The site on proteasome assembly chaperone 3 from Debaryomycetaceae posed a mixed chemical problem: charged and greasy side chains lay close together across a helix, strands and a loop, and an antibody Fv had to accommodate both. All structures and binding effects were computed, not measured.

Target: MTHLIEEININGIDYTIVITFNSKAHSKAPMSIYINQQGNQEMGDYIYTISSYSTYLNNSTNNDQIKSLNQLLVKKFNVPIFLNISGDIGTTSNVELFRSIVDLVEHSKSN

Starting Fv: VH: QVQLQESGPGLVEPSGTLSLTCAVSGGSKSYFRGWTWVRQTPGTGLEWIGEISYSGFTYYNPSLKSRVTISVDKSKNQFSLKLSSVIAADTAAYYCARSKSLSSSFLYWGQGTLVTVSS VL: DIQMTQSPSSLSASVGDRVSITCRASQNIYRNLNWYQQKPGKAPKLLINAASKLQSGVPSRVSGSGSGTDFTLTISSLQSEDFATYYCQQGYSNTWTFGQGTKVEIK

Predicted complex (target, then binder):
């Protein structure tokens, strides 16, 4: 199992991104992605997506931004994904989050 | 210590293609945002041209998007700029640049290379 | 795209002076503002990222402040090595832009 822990700044707010995945070729094990606004202790929004189907494990915002993001990630990585976002990301675009996660995973494979 | 060095022809004819390469050496296995090109005309300011991310996402200055291509060859630790259909206004010092981290700031810069568009 | 407007475009000052350079964004960029110093014939040097975070090796007389649309770079006691051109750059969008620059000249 590979564990990535990185700090990024999105829209002036510091986040910690934690990604856990199996780096073995053709693994079908689920990925876990945790995005935390530093200093936030709340669970936040938490979703599980497989193929095109999503199940909320916790949802405090009543909007589909996290669902849309996780559907993009599942399509890219072709494994089920647990995605948890703790903190305020209301102004951060899904495109920027998607790109950052993809780049982190691809960067880890070159190391 | 990350070092960047631009190379390529210093003179390009109008309507031709400006082609530059940036060689990257040194540094650690730290994460970084991507590989960036910036230009500066004599007497004017800095202008961001575009970026290619580690996974190949490209982002271009809208005013140049139709003419610019940025690519990377990770095996050679090199990235390139192609700017097609050049005009006199494309005469500038061209810099390659890179962040140290996932931030949108440019910590590492090449020395710059002057490219002149002239017949 | 996001326009970055610097002022003044140039200023003349003496060693020991306090100088301030402002940068205005055409929309809210939160704290996603970087400052660079450039001397003739040299590449830009990053001084400040995220509006106020000083880069390693940059003297403490240099500081940055602001958020939203209005940002300021301040040099509290100007030294001879501070005579240069200064640029702001927004890092909020994926299509970054620089200010037009502020030249700080010796009086």
């Amino acid at each position: 199992m590979t564990h990535l822990i990185e700090e990024i700044n999105i829209n002036g707010i510091d986040y910690t991104i934690v990604i856990t995945f199996n780096s073995k070729a053709h693994s079908k094990a689920p990925m876990s992605i945790y995005i935390n606004q530093q200093g936030n202790q709340e669970m936040g929004d938490y979703i599980y997506t497989i193929s095109s189907y999503s199940t909320y494990l916790n949802n405090s915002t009543n909007n589909d931004q996290i669902k849309s993001l996780n559907q993009l990630l599942v399509k890219k990585f072709n494994v089920p994904i647990f995605l948890n976002i703790s903190g305020d990301i209301g102004t951060t675009s899904n495109v920027e989050l998607f790109r950052s996660i993809v780049d982190l995973v691809e960067h880890s494979k070159s190391n | 210590q990350v070092q960047l060095q631009e190379s390529g022809p210093g003179l390009v004819e109008p309507s031709g293609t400006l082609s530059l390469t940036c060689a990257v050496s040194g540094g650690s296995k730290s994460y970084f945002r991507g590989w960036t090109w910036v230009r500066q005309t004599p007497g004017t300011g800095l202008e961001w041209i575009g970026e290619i991310s580690y996974s190949g996402f490209t982002y271009y200055n809208p005013s140049l998007k139709s003419r610019v291509t940025i690519s990377v060859d990770k095996s050679k630790n090199q990235f390139s700029l192609k700017l097609s259909s050049v005009i006199a206004a494309d005469t500038a010092a061209y810099y390659c640049a890179r962040s140290k981290s996932l931030s949108s700031s440019f910590l590492y810069w090449g020395q710059g290379t002057l490219v002149t568009v002239s017949s | 795209d996001i326009q970055m407007t610097q002022s003044p475009s140039s200023l003349s000052a003496s060693v020991g002076d306090r100088v301030s350079i402002t940068c205005r964004a055409s929309q809210n960029i939160y704290r996603n503002l970087n400052w660079y110093q450039q001397k003739p014939g040299k590449a830009p040097k990053l001084l400040i990222n995220a509006a106020s975070k000083l880069q390693s090796g940059v003297p403490s007389r240099v500081s940055g402040s602001g958020s939203g649309t209005d940002f300021t770079l301040t040099i509290s006691s100007l030294q001879s090595e501070d005579f240069a051109t200064y640029y702001c750059q927004q890092g909020y969008s994926n299509t970054w832009t620089f200010g037009q620059g502020t030249k700080v000249e010796i009086k």

Numbering runs sequentially along each chain. H: and L: mark the antibody's heavy and light chains; target residues carry no prefix.

## Mutant 1

H:Phe57Leu replaced a ring lying against Phe98, Arg99 and Val102, L:Lys53Arg altered a salt-bridge partner of Asp14, and L:Tyr92Leu changed a contact with Asn11. The mutant was predicted to bind far worse than the start. No reliable pose emerged to show why.

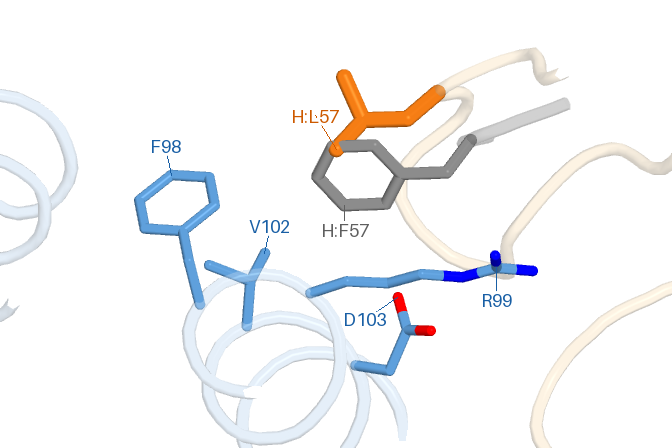
H:Phe57Leu beside Phe98, Arg99, Val102 and Asp103, with the old side chain gray, the new orange and target residues blue. Only one of the repeated predictions is pictured each time, with dashes for its possible hydrogen bonds; only those that persist from model to model count as bonds in the text.

## Mutant 2

H:Tyr31Asn removed a ring touching Glu6, Leu104 and His107, while H:Ser55Asn replaced a hydrogen-bond partner of Asp103. Predicted binding was far worse. The pose was uncertain, but asparagine may have covered too little at one position or crowded the other.

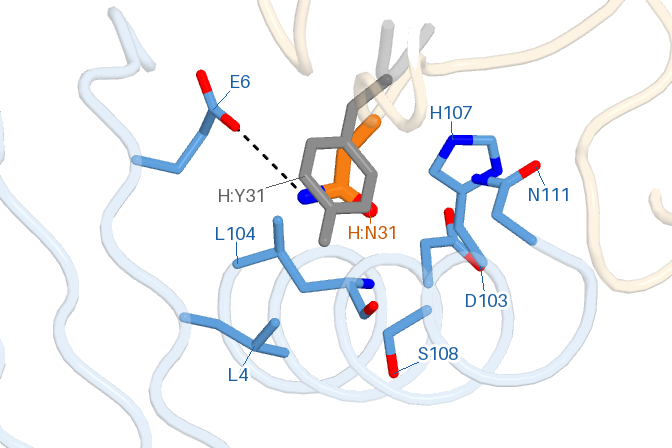
H:Tyr31Asn near Glu6, Leu104 and His107.

## Mutant 3

H:Phe57Ile again changed the ring on the helix, and H:Leu102Val shortened a side chain resting on Ile8 and Leu104. This pair was predicted to bind worse, with no dependable pose. Both smaller residues plausibly had less reach.

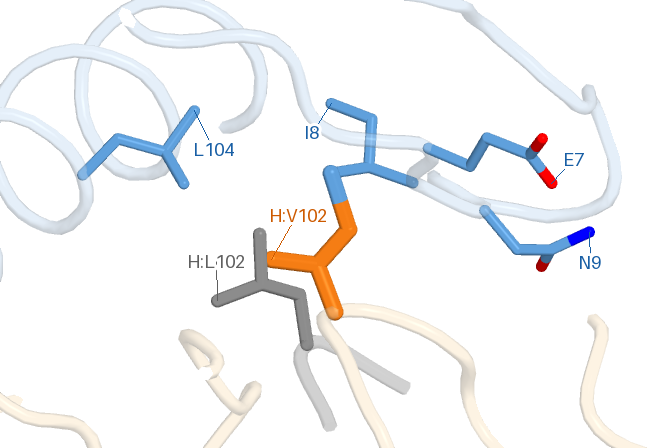
H:Leu102Val near Ile8 and Leu104.

## Mutant 4

H:Leu102Phe enlarged the residue on Ile8 and Leu104, and H:Ser103Arg replaced one without a steady contact. Predicted to bind better, this became the best design so far. The phenylalanine additionally reached Ser100 and Asp103, and the arginine lay against Glu7 and Ile8. Broader coverage may have outweighed the loss of the salt bridge between H:Arg33 and Glu96.

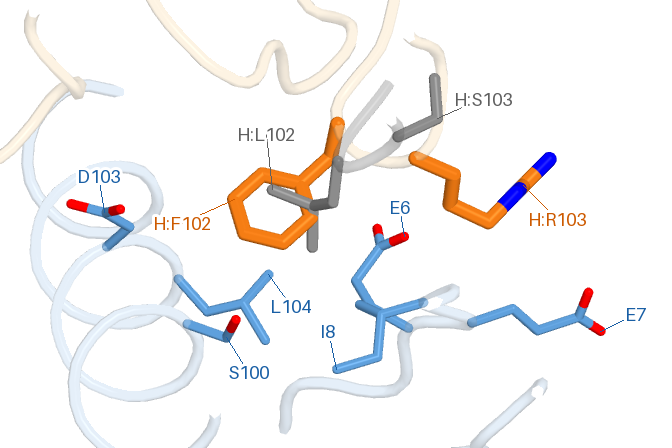
H:Leu102Phe and H:Ser103Arg with Glu7, Ile8, Ser100, Asp103 and Leu104.

## Mutant 5

H:Tyr54Arg replaced a ring that covered Glu106 and His107 and hydrogen-bonded to Ser110; L:Asn94Arg replaced a hydrogen-bond partner of Glu96. The mutant was predicted to bind far worse than mutant 4. No pose could be trusted, but nearby acids were evidently not enough to favor this pair of arginines.

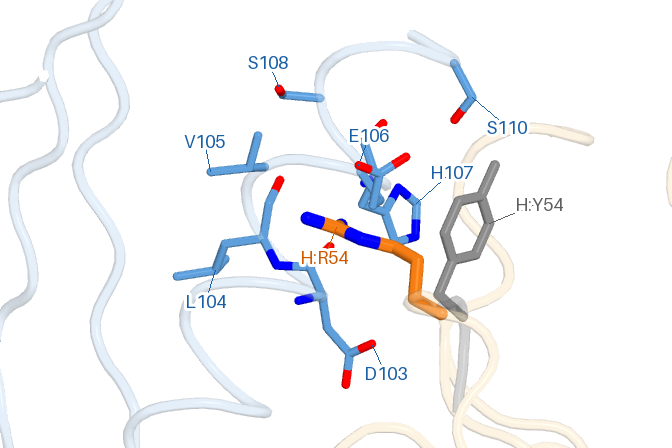
H:Tyr54Arg, laid onto the earlier design's pose, near Glu106, His107 and Ser110.

## Mutant 6

H:Tyr31Phe altered the ring on Glu6, His107 and Ser108, H:Phe57Leu the ring on Arg99, Val102 and Asp103, and H:Tyr59Trp a hydrogen-bond partner of Arg99. Binding was predicted to be worse. The Fv adopted a different pose, with H:Leu57 on Ser108, H:Trp59 on His107 and H:Phe31 lacking a steady contact. The original rings probably helped position it along the helix.

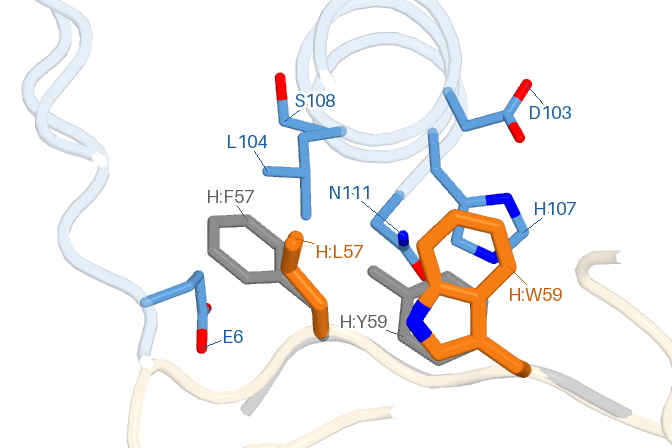
H:Phe57Leu and H:Tyr59Trp, with the old binder laid onto the new pose, near His107 and Ser108.

## Mutant 7

H:Lys29Pro changed a residue whose backbone hydrogen-bonded to Asn111, and L:Tyr30Asp one that grazed Asn11. The pair was predicted to bind worse. The pose shifted, both new residues made only glancing contact, and H:Phe32 lost His107. Proline, which restricts the backbone and lacks an amide hydrogen, may have disturbed its loop.

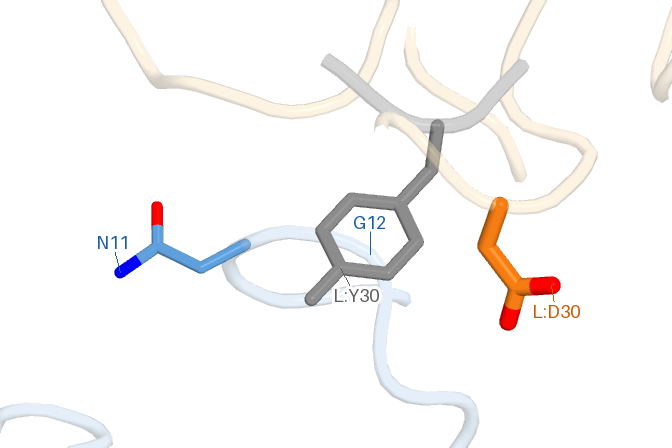
L:Tyr30Asp beside Asn11 and Gly12.

## Mutant 8

H:Phe102Leu reversed the earlier edit over Ile8, Ser100, Asp103 and Leu104, while L:Tyr30Arg replaced the tyrosine grazing Asn11. This mutant was predicted to bind far better than mutant 4 and became the best design so far. The leucine touched Glu6, Ile8 and Leu104, and the arginine packed against Ile13. Hydrogen bonds appeared from H:Tyr59 to Glu96 and from L:Asn32 to Asn9. Arginine's long chain may have improved the seating, although the edits were not separated.

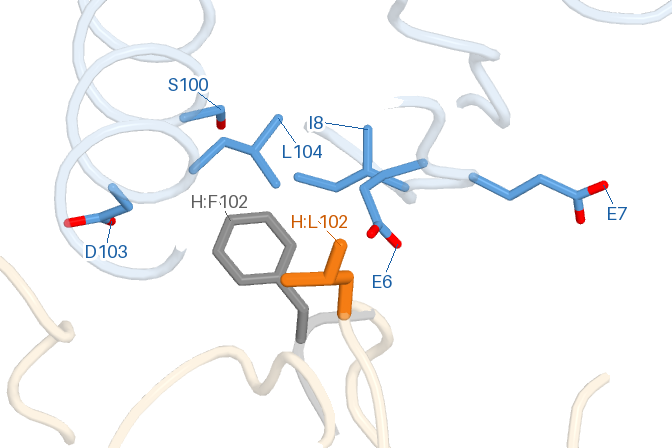
H:Phe102Leu among Glu6, Ile8, Ser100, Asp103 and Leu104.

## Mutant 9

H:Arg103Ser removed a side chain now salt-bridged to Glu7 and Asp14, H:Ser104Thr changed one without a steady contact, and L:Tyr92Leu replaced a ring on Gly12. The combination was predicted to bind better than mutant 8 and was carried forward as the best design so far. H:Ser103 had no lasting partner, H:Thr104 packed against Asn9, and L:Leu92 kept the backbone hydrogen bond to Gly12. Threonine's extra methyl may have helped, while the exposed salt bridges were perhaps worth little in water.

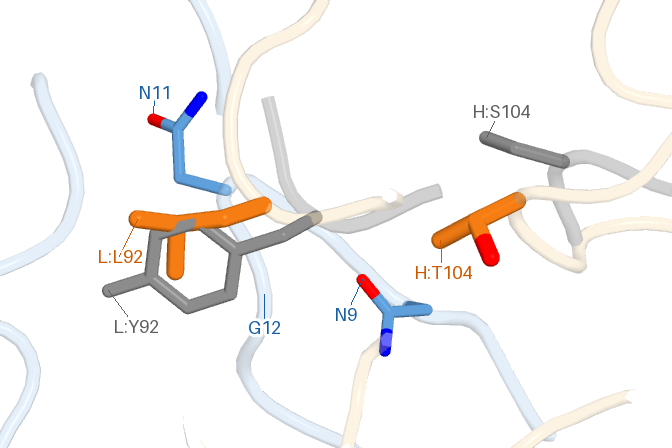
L:Tyr92Leu and H:Ser104Thr with Asn9, Asn11 and Gly12.

## Mutant 10

H:Phe32Pro removed a ring on His107, and L:Leu92Ile altered the residue backbone-bonded to Gly12. Against mutant 9, predicted binding was far worse. The isoleucine kept that bond and packed on Gly12, but the proline only brushed His107, and the neighboring holds on Ser108 and Asn111 vanished. A distorted heavy-chain loop was the likelier cause.

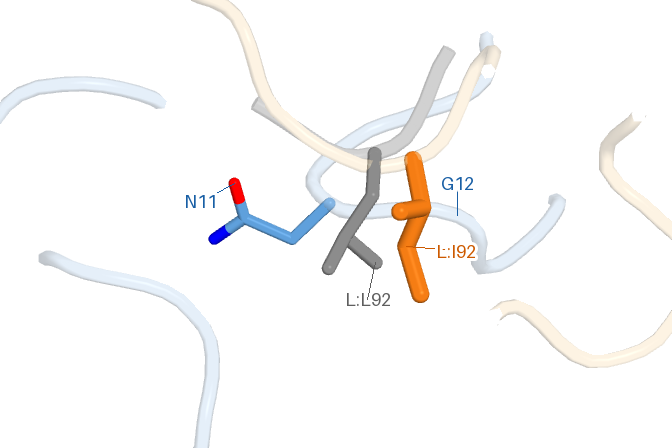
L:Leu92Ile beside Asn11 and Gly12.

## Mutant 11

H:Tyr54Ser removed the ring at Glu106, His107 and Ser110, H:Tyr59Leu the partner of Glu96, and L:Arg30Tyr the arginine on Ile13. The mutant was predicted to bind far worse and gave no credible pose. Serine probably could not span the helix end, and leucine had no hydroxyl to offer Glu96.

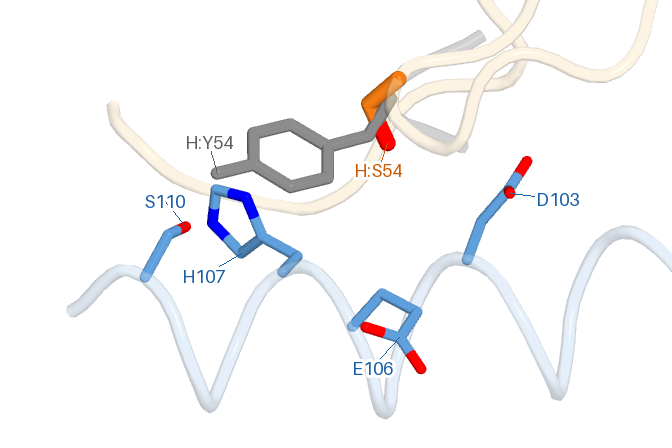
H:Tyr54Ser near Glu106, His107 and Ser110.

## Mutant 12

H:Ser55His enlarged a residue hydrogen-bonded to Asp103, and H:Tyr59Lys replaced the tyrosine on Glu96. Far worse binding was predicted, again without a settled pose. Histidine may have been too bulky, and lysine, though opposite in charge to Glu96, could not supply a ring's flat surface.

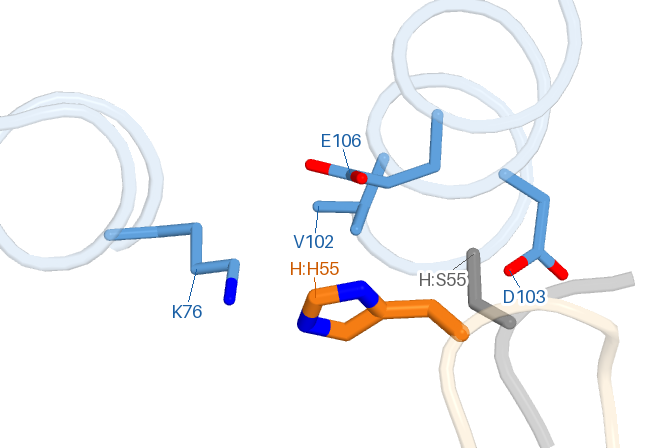
H:Ser55His near Val102, Asp103 and Glu106.

## Mutant 13

H:Leu102Ile changed the residue touching Glu6, Ile8 and Leu104 and backbone-bonded to Asn9; L:Leu92Tyr restored the original ring at Gly12. Together they were predicted to bind worse. The tyrosine kept the bond to Gly12, but the isoleucine moved to Glu7, Ile8 and Asp14, losing Leu104 and the Asn9 bond. Branching next to the backbone may have fitted poorly here.

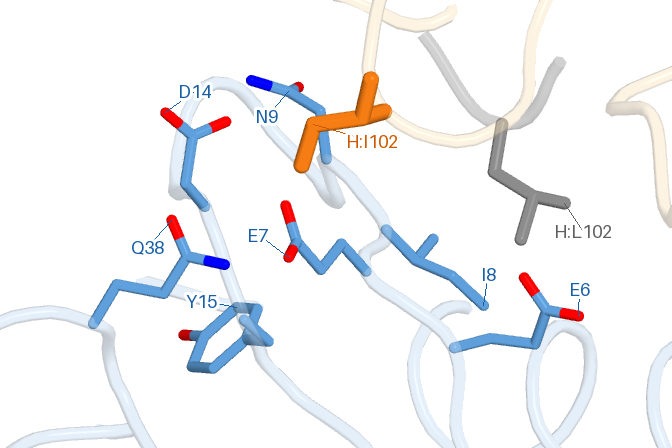
H:Leu102Ile with Glu7, Ile8, Asn9 and Asp14.

## Mutant 14

H:Ser53Thr and H:Ser55Ala changed both serines hydrogen-bonded to Asp103. The mutant was predicted to bind worse. Threonine retained its bond, whereas alanine packed on Val102, Asp103 and Glu106 and bonded only through its backbone. Extra packing apparently did not repay the loss of a hydroxyl beside the carboxylate.

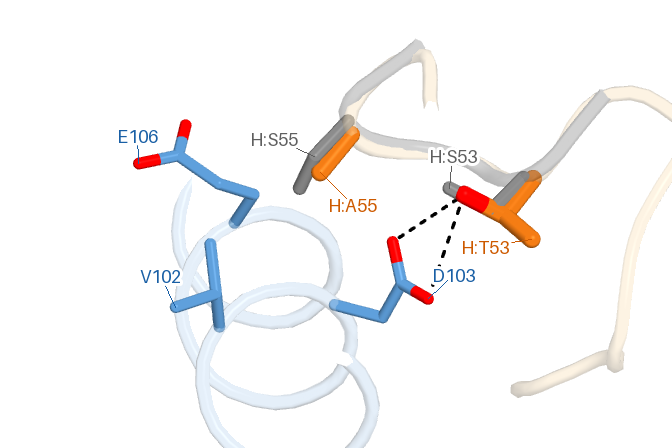
H:Ser55Ala and H:Ser53Thr with Val102, Asp103 and Glu106.

## Mutant 15

H:Phe32Gln replaced the ring on His107, H:Ser55Ala the hydroxyl at Asp103, and H:Leu102Thr the leucine on Glu6, Ile8 and Leu104. Predicted binding was worse. Glutamine found no steady partner, and alanine again lacked the side-chain bond. Threonine touched Ile8 and bonded to the Glu7 backbone but lost Leu104 and Asn9. Reduced nonpolar coverage probably contributed.

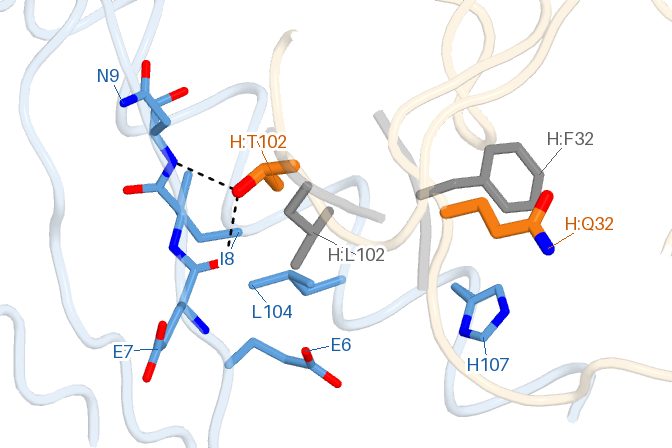
H:Leu102Thr and H:Phe32Gln with Glu7, Ile8, Leu104 and His107.

## Mutant 16

H:Tyr59Trp changed the partner of Glu96, and H:Thr104Lys the residue against Asn9. This pair was predicted to bind far worse. Tryptophan only skimmed Glu96 and Arg99, and lysine scarcely met Asn9 and Asn11. Both may have been too large to keep the earlier fit.

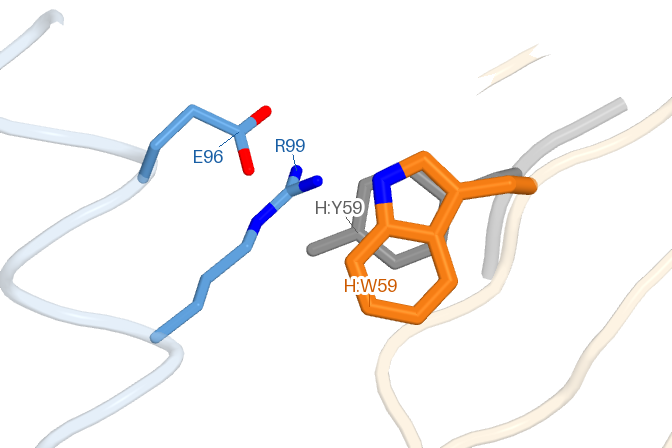
H:Tyr59Trp near Glu96 and Arg99.

## Mutant 17

H:Thr104Ile replaced the threonine on Asn9, and L:Thr95Pro a residue with no steady target contact. The mutant was predicted to bind far worse. Isoleucine hardly reached Asn9, proline gained no contact, and H:Leu102 lost Glu6. Greater bulk or a reshaped light-chain loop could have been responsible; the contacts did not settle which.

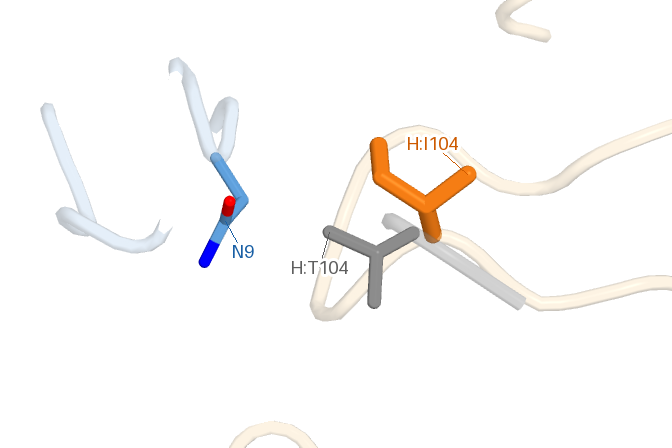
H:Thr104Ile beside Asn9.

## What the predictions favored

Mutant 9 was the best design overall, predicted to bind far better than the start and with a confidently modelled interface. The edits at H:102 and H:103 had been reversed, leaving H:Ser104Thr, L:Tyr30Arg and L:Tyr92Leu.

Final Fv: VH: QVQLQESGPGLVEPSGTLSLTCAVSGGSKSYFRGWTWVRQTPGTGLEWIGEISYSGFTYYNPSLKSRVTISVDKSKNQFSLKLSSVIAADTAAYYCARSKSLSTSFLYWGQGTLVTVSS VL: DIQMTQSPSSLSASVGDRVSITCRASQNIRRNLNWYQQKPGKAPKLLINAASKLQSGVPSRVSGSGSGTDFTLTISSLQSEDFATYYCQQGLSNTWTFGQGTKVEIK

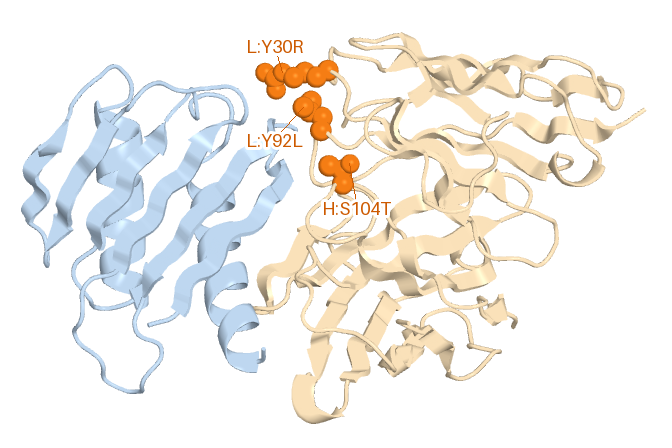
The final complex, with the target pale blue, the binder pale orange and side chains differing from the start as orange spheres.

Because edits always came in groups, the preferences at single positions remained inferences. Along the helix, the predictions favored aromatic rings: H:Tyr31, H:Phe32 and H:Tyr54 around His107, H:Phe57 over Arg99 and Val102, and H:Tyr59 at Glu96, which L:Asn94 also hydrogen-bonded. Asp103 was best served by the small hydroxyl side chains of H:Ser53 and H:Ser55.

At the strand and loop, they favored leucine at H:102 across Ile8 and Leu104, with phenylalanine tolerated, a compact threonine at H:104 against Asn9, and a long arginine at L:30 on Ile13. Backbone hydrogen bonds from H:Leu102 to Asn9 and L:Leu92 to Gly12 completed this side.

The predictions argued against prolines at H:29, H:32 and L:95, side chains branched next to the backbone at H:102, larger residues at H:55 or H:104, and trading the helix-facing rings for smaller or charged groups. Close packing and well-placed hydrogen bonds appeared to suit this target better than added salt bridges.